# Redesigning a nanobody against thioredoxin

The target was a thioredoxin from the Terrabacteria group, a member of a family of small proteins that reduce disulfide bonds.

Target sequence: MEIKITDANFEEEVIKSGIPVLVDFYADWCGPCKMMAPLVSEMAQKYEGRCKVGKCNVDENPKTAEKFRIMSIPTFLLFKEGAAVQTAVGGMSKAELEAKIDQVLS

Starting nanobody sequence: QVQLQESGGGLVQAGGSLRLSCAASGYTEGIYAMGWYRQAPGKEREFVAAIKKTPITSYADSVKGRFTISRDNAKNTVYLQMNSLKPEDTAVYYCAAEDKPGKSFKYWGQGTQVTVSS

Residues are numbered sequentially along each chain, not by an antibody scheme. The site comprised the target's stretch from Asp28 to Lys34, including Trp29 and Cys30, the loops at Val58–Asp59 and Ile70–Ile73, and Val89–Gly91.

In the starting design, the binder's Ala50, Lys52, Ser58 and Phe105 surrounded the target's Trp29, and its framework Phe47 rested on Gly31 and Pro32. Binder residues 56 to 58, in CDR2, ran along the target's Met71–Ile73, while its Tyr32 and Lys52 engaged Asp59. All structures and binding outcomes here were computed, and none was measured.

## Tryptophan at 32, threonine at 56, arginine at 57

The first candidate put tryptophan in place of Tyr32, threonine in place of Ile56 and arginine in place of Thr57. In simulations it bound far less favorably than the starting design, which was retained.

No reliable bound arrangement emerged. Tyr32 had hydrogen-bonded to the target's Asp59, Ile56 had lain against Val58 and Met71–Ile73, and Thr57 had paired with that loop's backbone. No single mutation could be blamed.

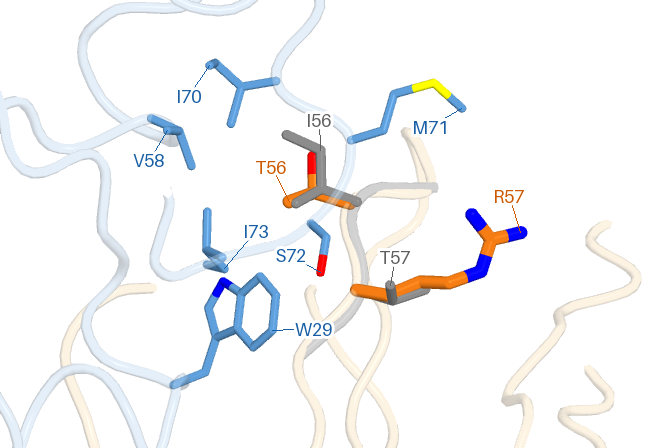
Threonine in place of Ile56 and arginine in place of Thr57 near the target's Val58 and Met71–Ile73, with old side chains gray, new ones orange and target residues blue. These views use one predicted model apiece and draw its polar contacts as dashes; the text counts only contacts that most of the models share.

## Isoleucine at 57, alanine at 58, glutamate at 104

With isoleucine in place of Thr57, alanine in place of Ser58 and glutamate in place of Ser104, predicted binding outperformed the starting design. All three were carried forward.

Ile57 preserved the backbone hydrogen bonds to the target's Met71–Ile73. Ala58 stayed against Cys30 and Ile73 but gave up serine's hydrogen bond and Trp29 contact. In CDR3, where Ser104 had no steady partner, Glu104 reached Asp28 and formed a salt bridge with Lys34. The binder's Phe47 also met Cys30. The credit belonged to the group.

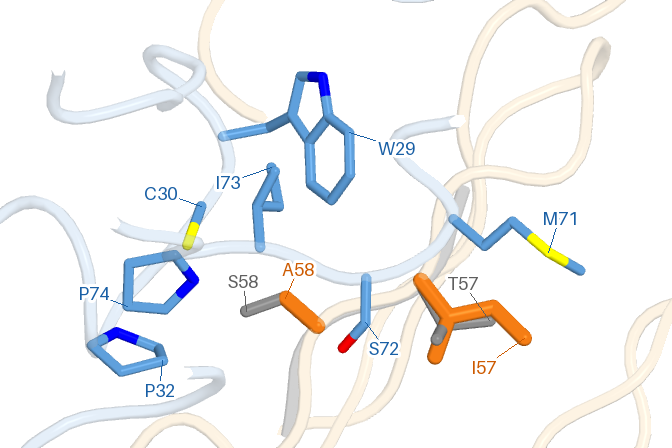
Isoleucine in place of Thr57 and alanine in place of Ser58 beside the target's Trp29, Cys30 and Met71–Ile73.

## Valine at 33

Valine in place of Ala33 appeared to boost modelled binding greatly, and this became the best design so far.

In CDR1, alanine had made no lasting contact, whereas valine packed against the target's Trp29. Its two extra methyl groups probably filled a gap beside the indole ring, burying more nonpolar surface.

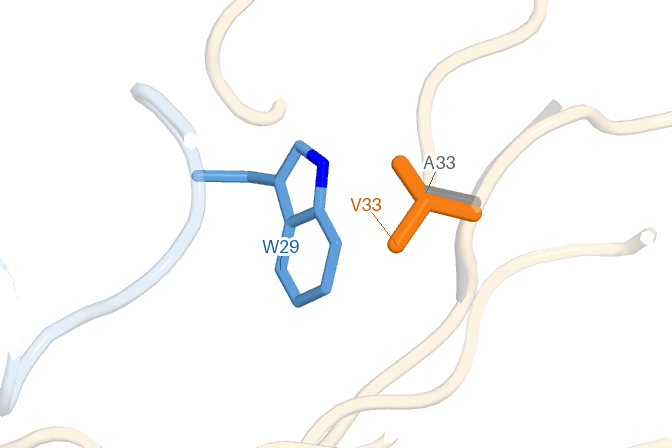
Valine in place of Ala33 beside the target's Trp29.

## Valine at 32, serine at 52, isoleucine at 58

This candidate carried valine in place of Tyr32, serine in place of Lys52 and isoleucine in place of Ala58. Predicted affinity worsened sharply, and it was dropped.

The binder could not be placed with confidence. The mutations removed the side chains bonding to the target's Asp59 and added bulk where alanine had met Cys30 and Ile73, but their effects could not be separated.

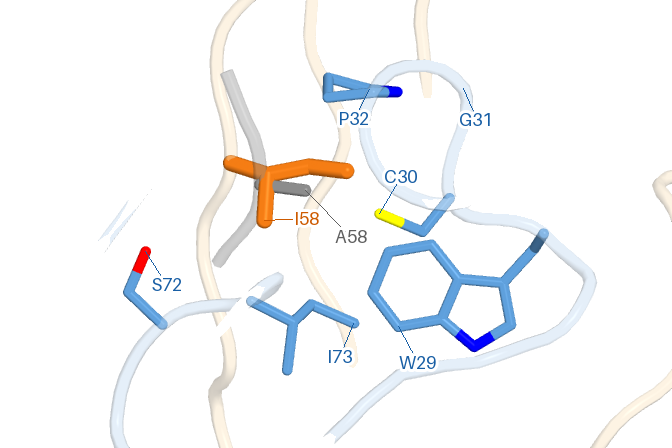
Isoleucine in place of Ala58 near the target's Trp29, Cys30, Pro32 and Ile73.

## Valine at 98

In simulations, a candidate with valine in place of Glu98 bound about as favorably as the best design so far, and was not kept.

This CDR3 glutamate had no steady target contact, and valine only grazed Trp29. A new hydrogen bond from the binder's Asp61 to the backbone of the target's Gly91 brought no evident benefit.

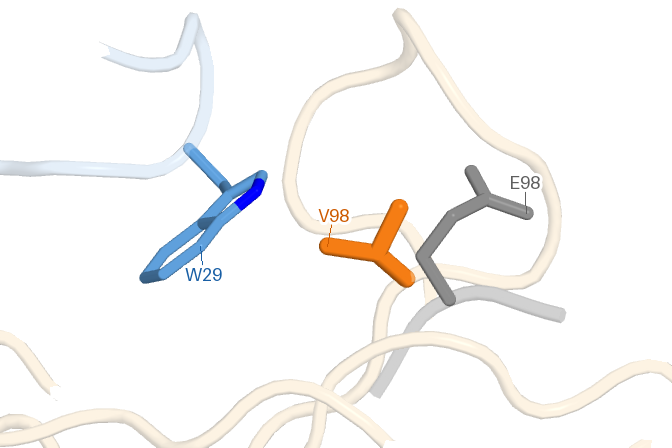
Valine in place of Glu98 near the target's Trp29.

## Threonine at 33, valine at 58, alanine at 103

With threonine in place of Val33, valine in place of Ala58 and alanine in place of Lys103, computed binding fell far short of the best design so far. None was adopted.

Thr33 still met the target's Trp29, Val58 added Trp29 and Pro32 to alanine's contacts, and position 103 remained peripheral. The binder's Ile56 gained Ile70 and Pro101 gained Asp59, but Tyr32 lost Asp59 and Phe47 lost Cys30. A hydroxyl against the indole or crowding at 58 could have been responsible, though neither was isolated.

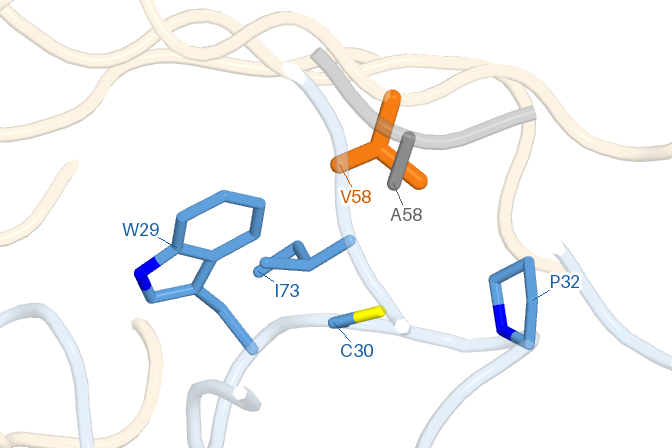
Valine in place of Ala58 among the target's Trp29, Cys30, Pro32 and Ile73.

## Serine at 33

Serine in place of Val33 appeared to compromise modelled binding severely, so valine stayed.

Like the original alanine, serine made no steady contact with the target's Trp29. Together with the threonine candidate, this suggested that the position needed both valine's reach and its nonpolar character.

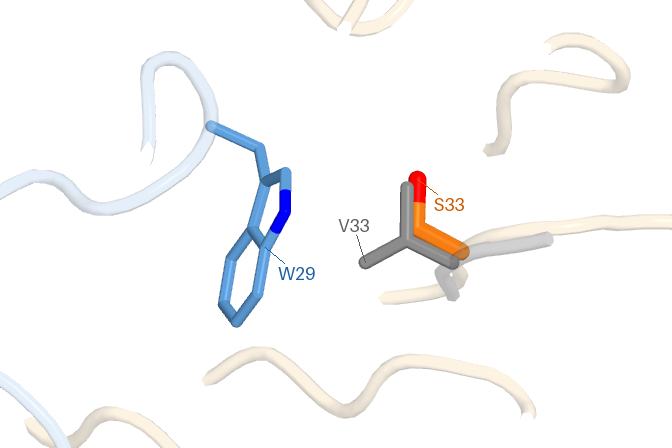
Serine in place of Val33 near the target's Trp29.

## Asparagine at 32

The next candidate had asparagine in place of Tyr32. Predicted affinity was maintained, and tyrosine was retained.

Tyrosine's hydrogen bond and packing with the target's Asp59 dwindled to a glancing contact. Meanwhile the binder's Pro101 settled against Asp59 and Ala58 against Trp29. Either these compensated or the tyrosine had contributed little.

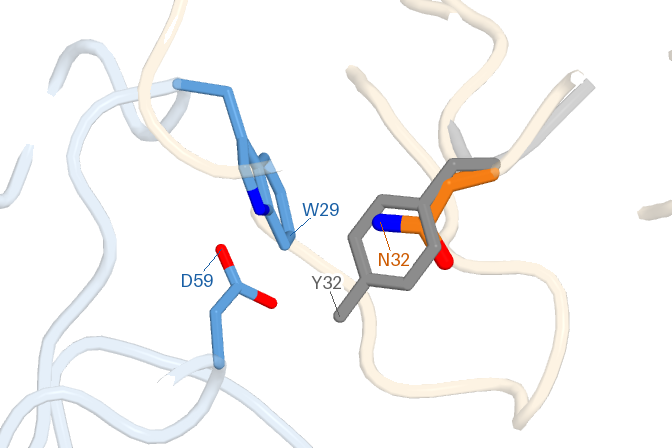
Asparagine in place of Tyr32 near the target's Trp29 and Asp59.

## Isoleucine at 32, tyrosine at 56, valine at 105

In simulations, isoleucine in place of Tyr32, tyrosine in place of Ile56 and valine in place of Phe105 together gave far less favorable binding than the best design so far. The candidate was discarded.

It yielded no trustworthy complex. Ile56 had fitted against the target's Val58, Ser72 and Ile73, and Phe105 against Trp29. Since Tyr32 had proved replaceable by asparagine, extra bulk at 56 or the missing ring at 105 were plausible but unproven causes.

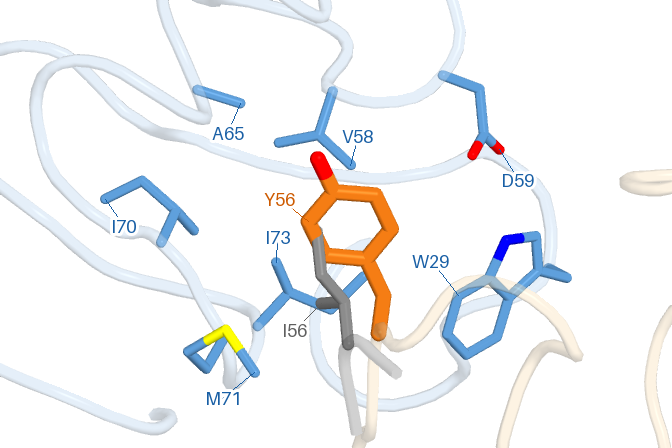
Tyrosine in place of Ile56 near the target's Val58, Ile70, Met71 and Ile73.

## Arginine at 103

With arginine in place of Lys103, computed binding paralleled the best design so far, which stood.

Lysine had brushed the target's Trp29, and arginine brushed both Trp29 and Asp28. The positive charge was conserved and no salt bridge formed, consistent with a position at the interface's edge.

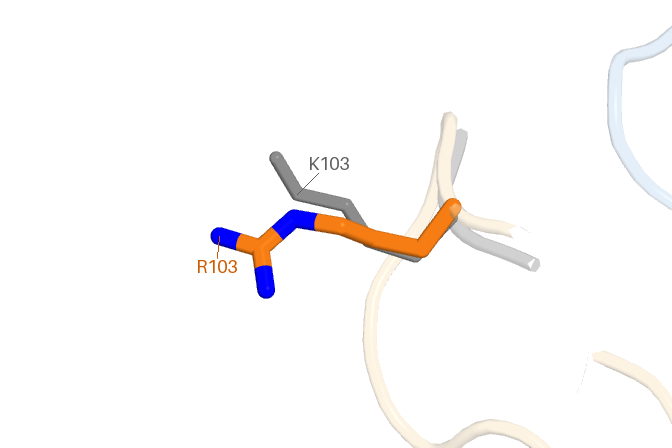
Arginine in place of Lys103, with no target residue close enough to be drawn.

## Valine at 50

Valine in place of Ala50 appeared to weaken predicted binding greatly and was rejected.

Both side chains packed against the target's Trp29. With valine, however, the binder's Glu104 lost its salt bridge to Lys34, while Lys103 came against Asp28. Alanine may already have filled the available space, so that a larger residue shifted the interface.

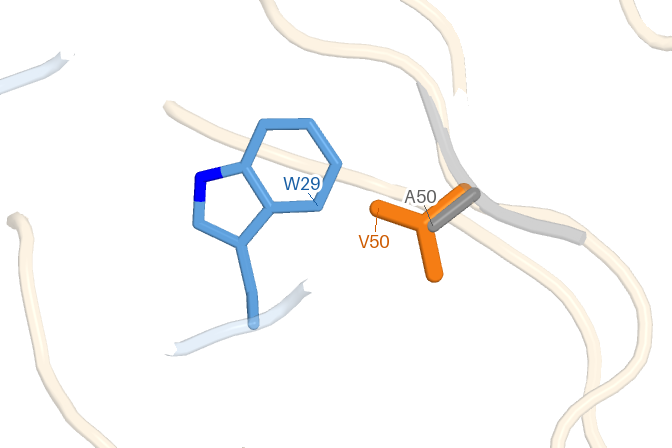
Valine in place of Ala50 beside the target's Trp29.

## Histidine at 59

This candidate put histidine in place of the binder's Tyr59. Modelled affinity held about level, and the mutation was not kept.

The CDR2 tyrosine had only skimmed the target's Pro32 and Ile73, and histidine skimmed Pro32 alone. Neither ring seemed to contribute much.

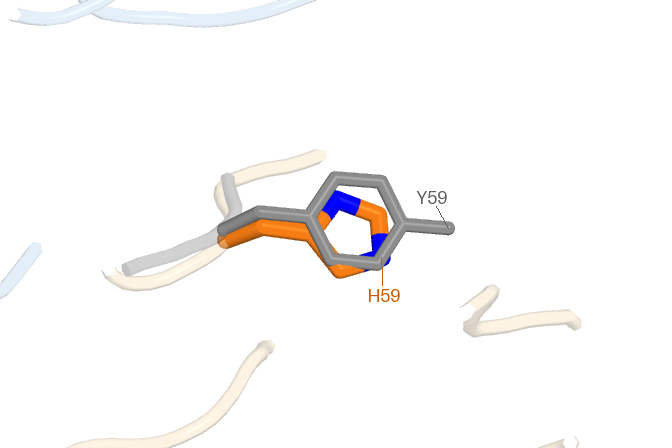
Histidine in place of Tyr59, with no target residue close enough to be drawn.

## Proline at 50

In simulations, the candidate with proline in place of Ala50 bound far less favorably than the best design so far, so alanine remained.

No dependable binding geometry was found. Proline adds bulk and removes a backbone hydrogen-bond donor, which may have distorted the strand facing the target's Trp29. As with valine, the result suggested a tight fit at this position.

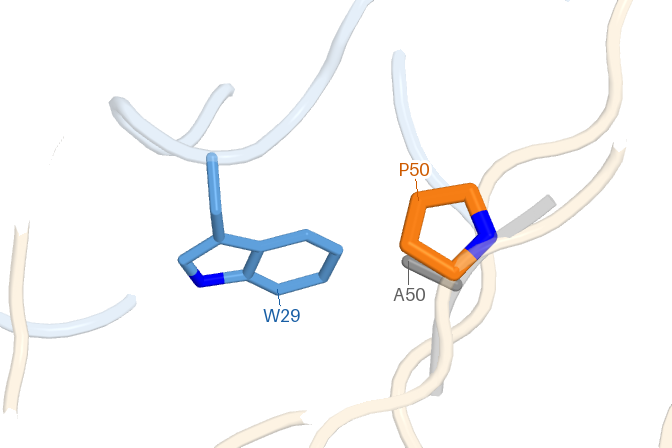
Proline in place of Ala50 near the target's Trp29.

## Threonine at 52

With threonine in place of Lys52, predicted binding surpassed the best design so far, and the mutation was carried forward.

Threonine kept the packing against the target's Trp29 but gave up lysine's salt bridge to Asp59. The binder's Ala58 also gained contact with Trp29. A compact side chain may have let CDR2 sit more snugly around the indole, outweighing the lost charge pair. Smallness was not shown to suffice, since serine had appeared here only in a poorly performing combination.

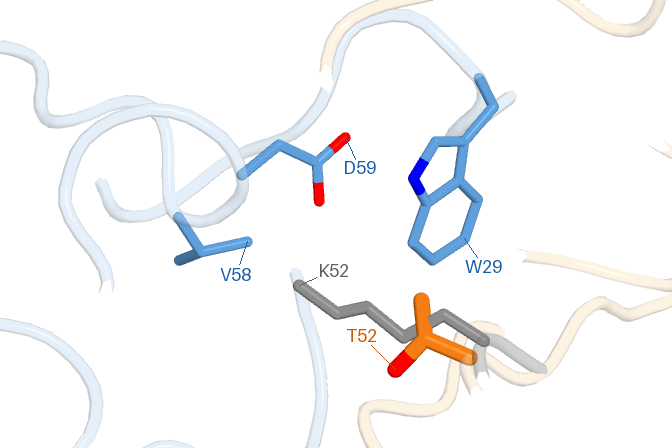
Threonine in place of Lys52 near the target's Trp29, Val58 and Asp59.

## Glutamine at 104

Glutamine in place of Glu104 appeared neutral for computed binding, and glutamate stayed.

Glutamine still lay against the target's Asp28 and replaced the salt bridge to Lys34 with a hydrogen bond. A polar partner for Lys34 seemed sufficient without a negative charge.

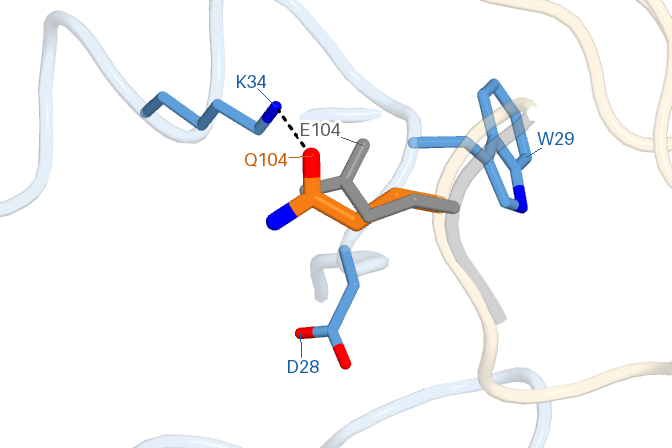
Glutamine in place of Glu104 near the target's Asp28, Trp29 and Lys34.

## Aspartate at 104

Another candidate had aspartate in place of Glu104. Predicted affinity was essentially unchanged, and it was not adopted.

Although one carbon shorter, aspartate preserved both the contact with the target's Asp28 and the salt bridge to Lys34. The flexibility of lysine's side chain may have absorbed the difference.

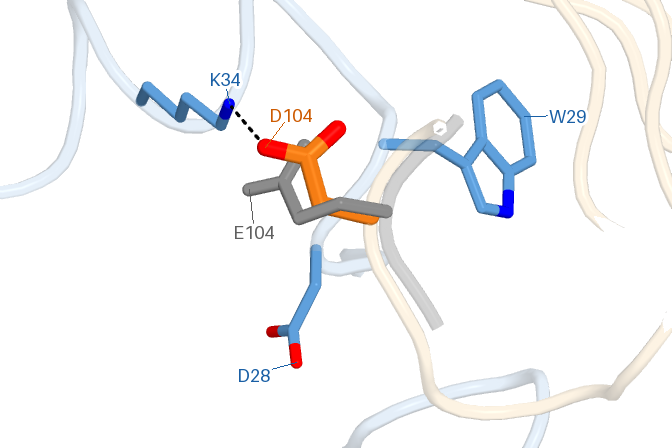
Aspartate in place of Glu104 near the target's Asp28, Trp29 and Lys34.

## Arginine at 55

In simulations, arginine in place of Pro55 gave binding about as favorable as the best design so far, which was left unchanged.

Both residues made only marginal contact with the target's Met71. This part of CDR2 probably faced mostly solvent, leaving room for a long, charged side chain.

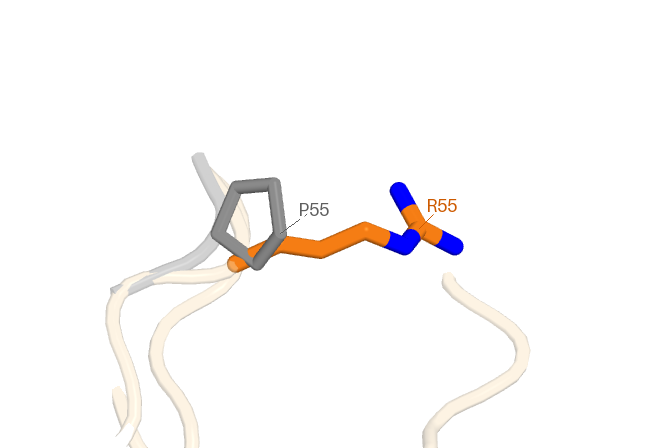
Arginine in place of Pro55, with no target residue close enough to be drawn.

## The final design

The best design overall was the candidate that introduced Thr52, which also carried Val33, Ile57, Ala58 and Glu104. It was predicted to bind far better than the starting design, with a confidently modelled interface.

Final nanobody sequence: QVQLQESGGGLVQAGGSLRLSCAASGYTEGIYVMGWYRQAPGKEREFVAAITKTPIIAYADSVKGRFTISRDNAKNTVYLQMNSLKPEDTAVYYCAAEDKPGKEFKYWGQGTQVTVSS

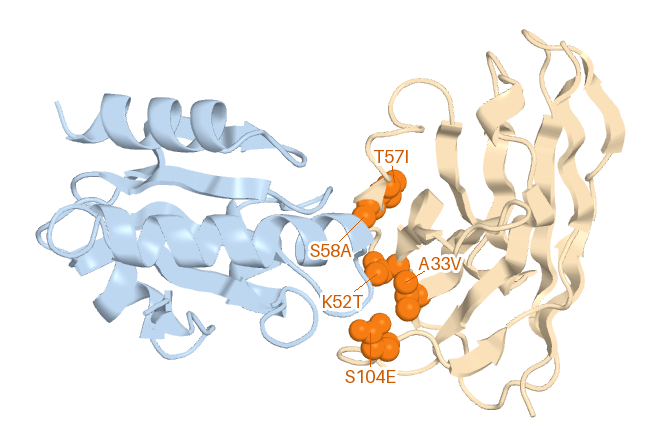
The final complex, with the target pale blue, the binder pale orange and side chains that differ from the start as orange spheres.

## What this target wants from a binder

The predictions favored a close, largely nonpolar fit around the target's Trp29, supplied by the binder's Val33, Ala50, Thr52, Ala58 and Phe105. Single mutations gave the clearest evidence: position 33 preferred valine to alanine or serine, position 50 preferred alanine to valine or proline, and position 52 preferred threonine to lysine.

The favored designs also kept the binder's Ile57 backbone hydrogen-bonded to the target's Met71–Ile73, Ile56 against Val58 and Ile73, and Phe47 over Gly31 and Pro32. At the polar rim, glutamate, aspartate and glutamine at 104 served about equally opposite Lys34. The target's Asp59 needed no salt bridge and was finally met by the binder's Tyr32, Pro101 and Gly102 backbone. Binder positions 55, 59, 98 and 103 tolerated the single mutations tried without a predicted gain.

The predictions argued most clearly against a small or polar residue at 33 and added bulk at 50. Larger residues at 58, replacements of Ile56 or Phe105, and arginine at 57 also warranted caution, although they fared poorly only in combinations.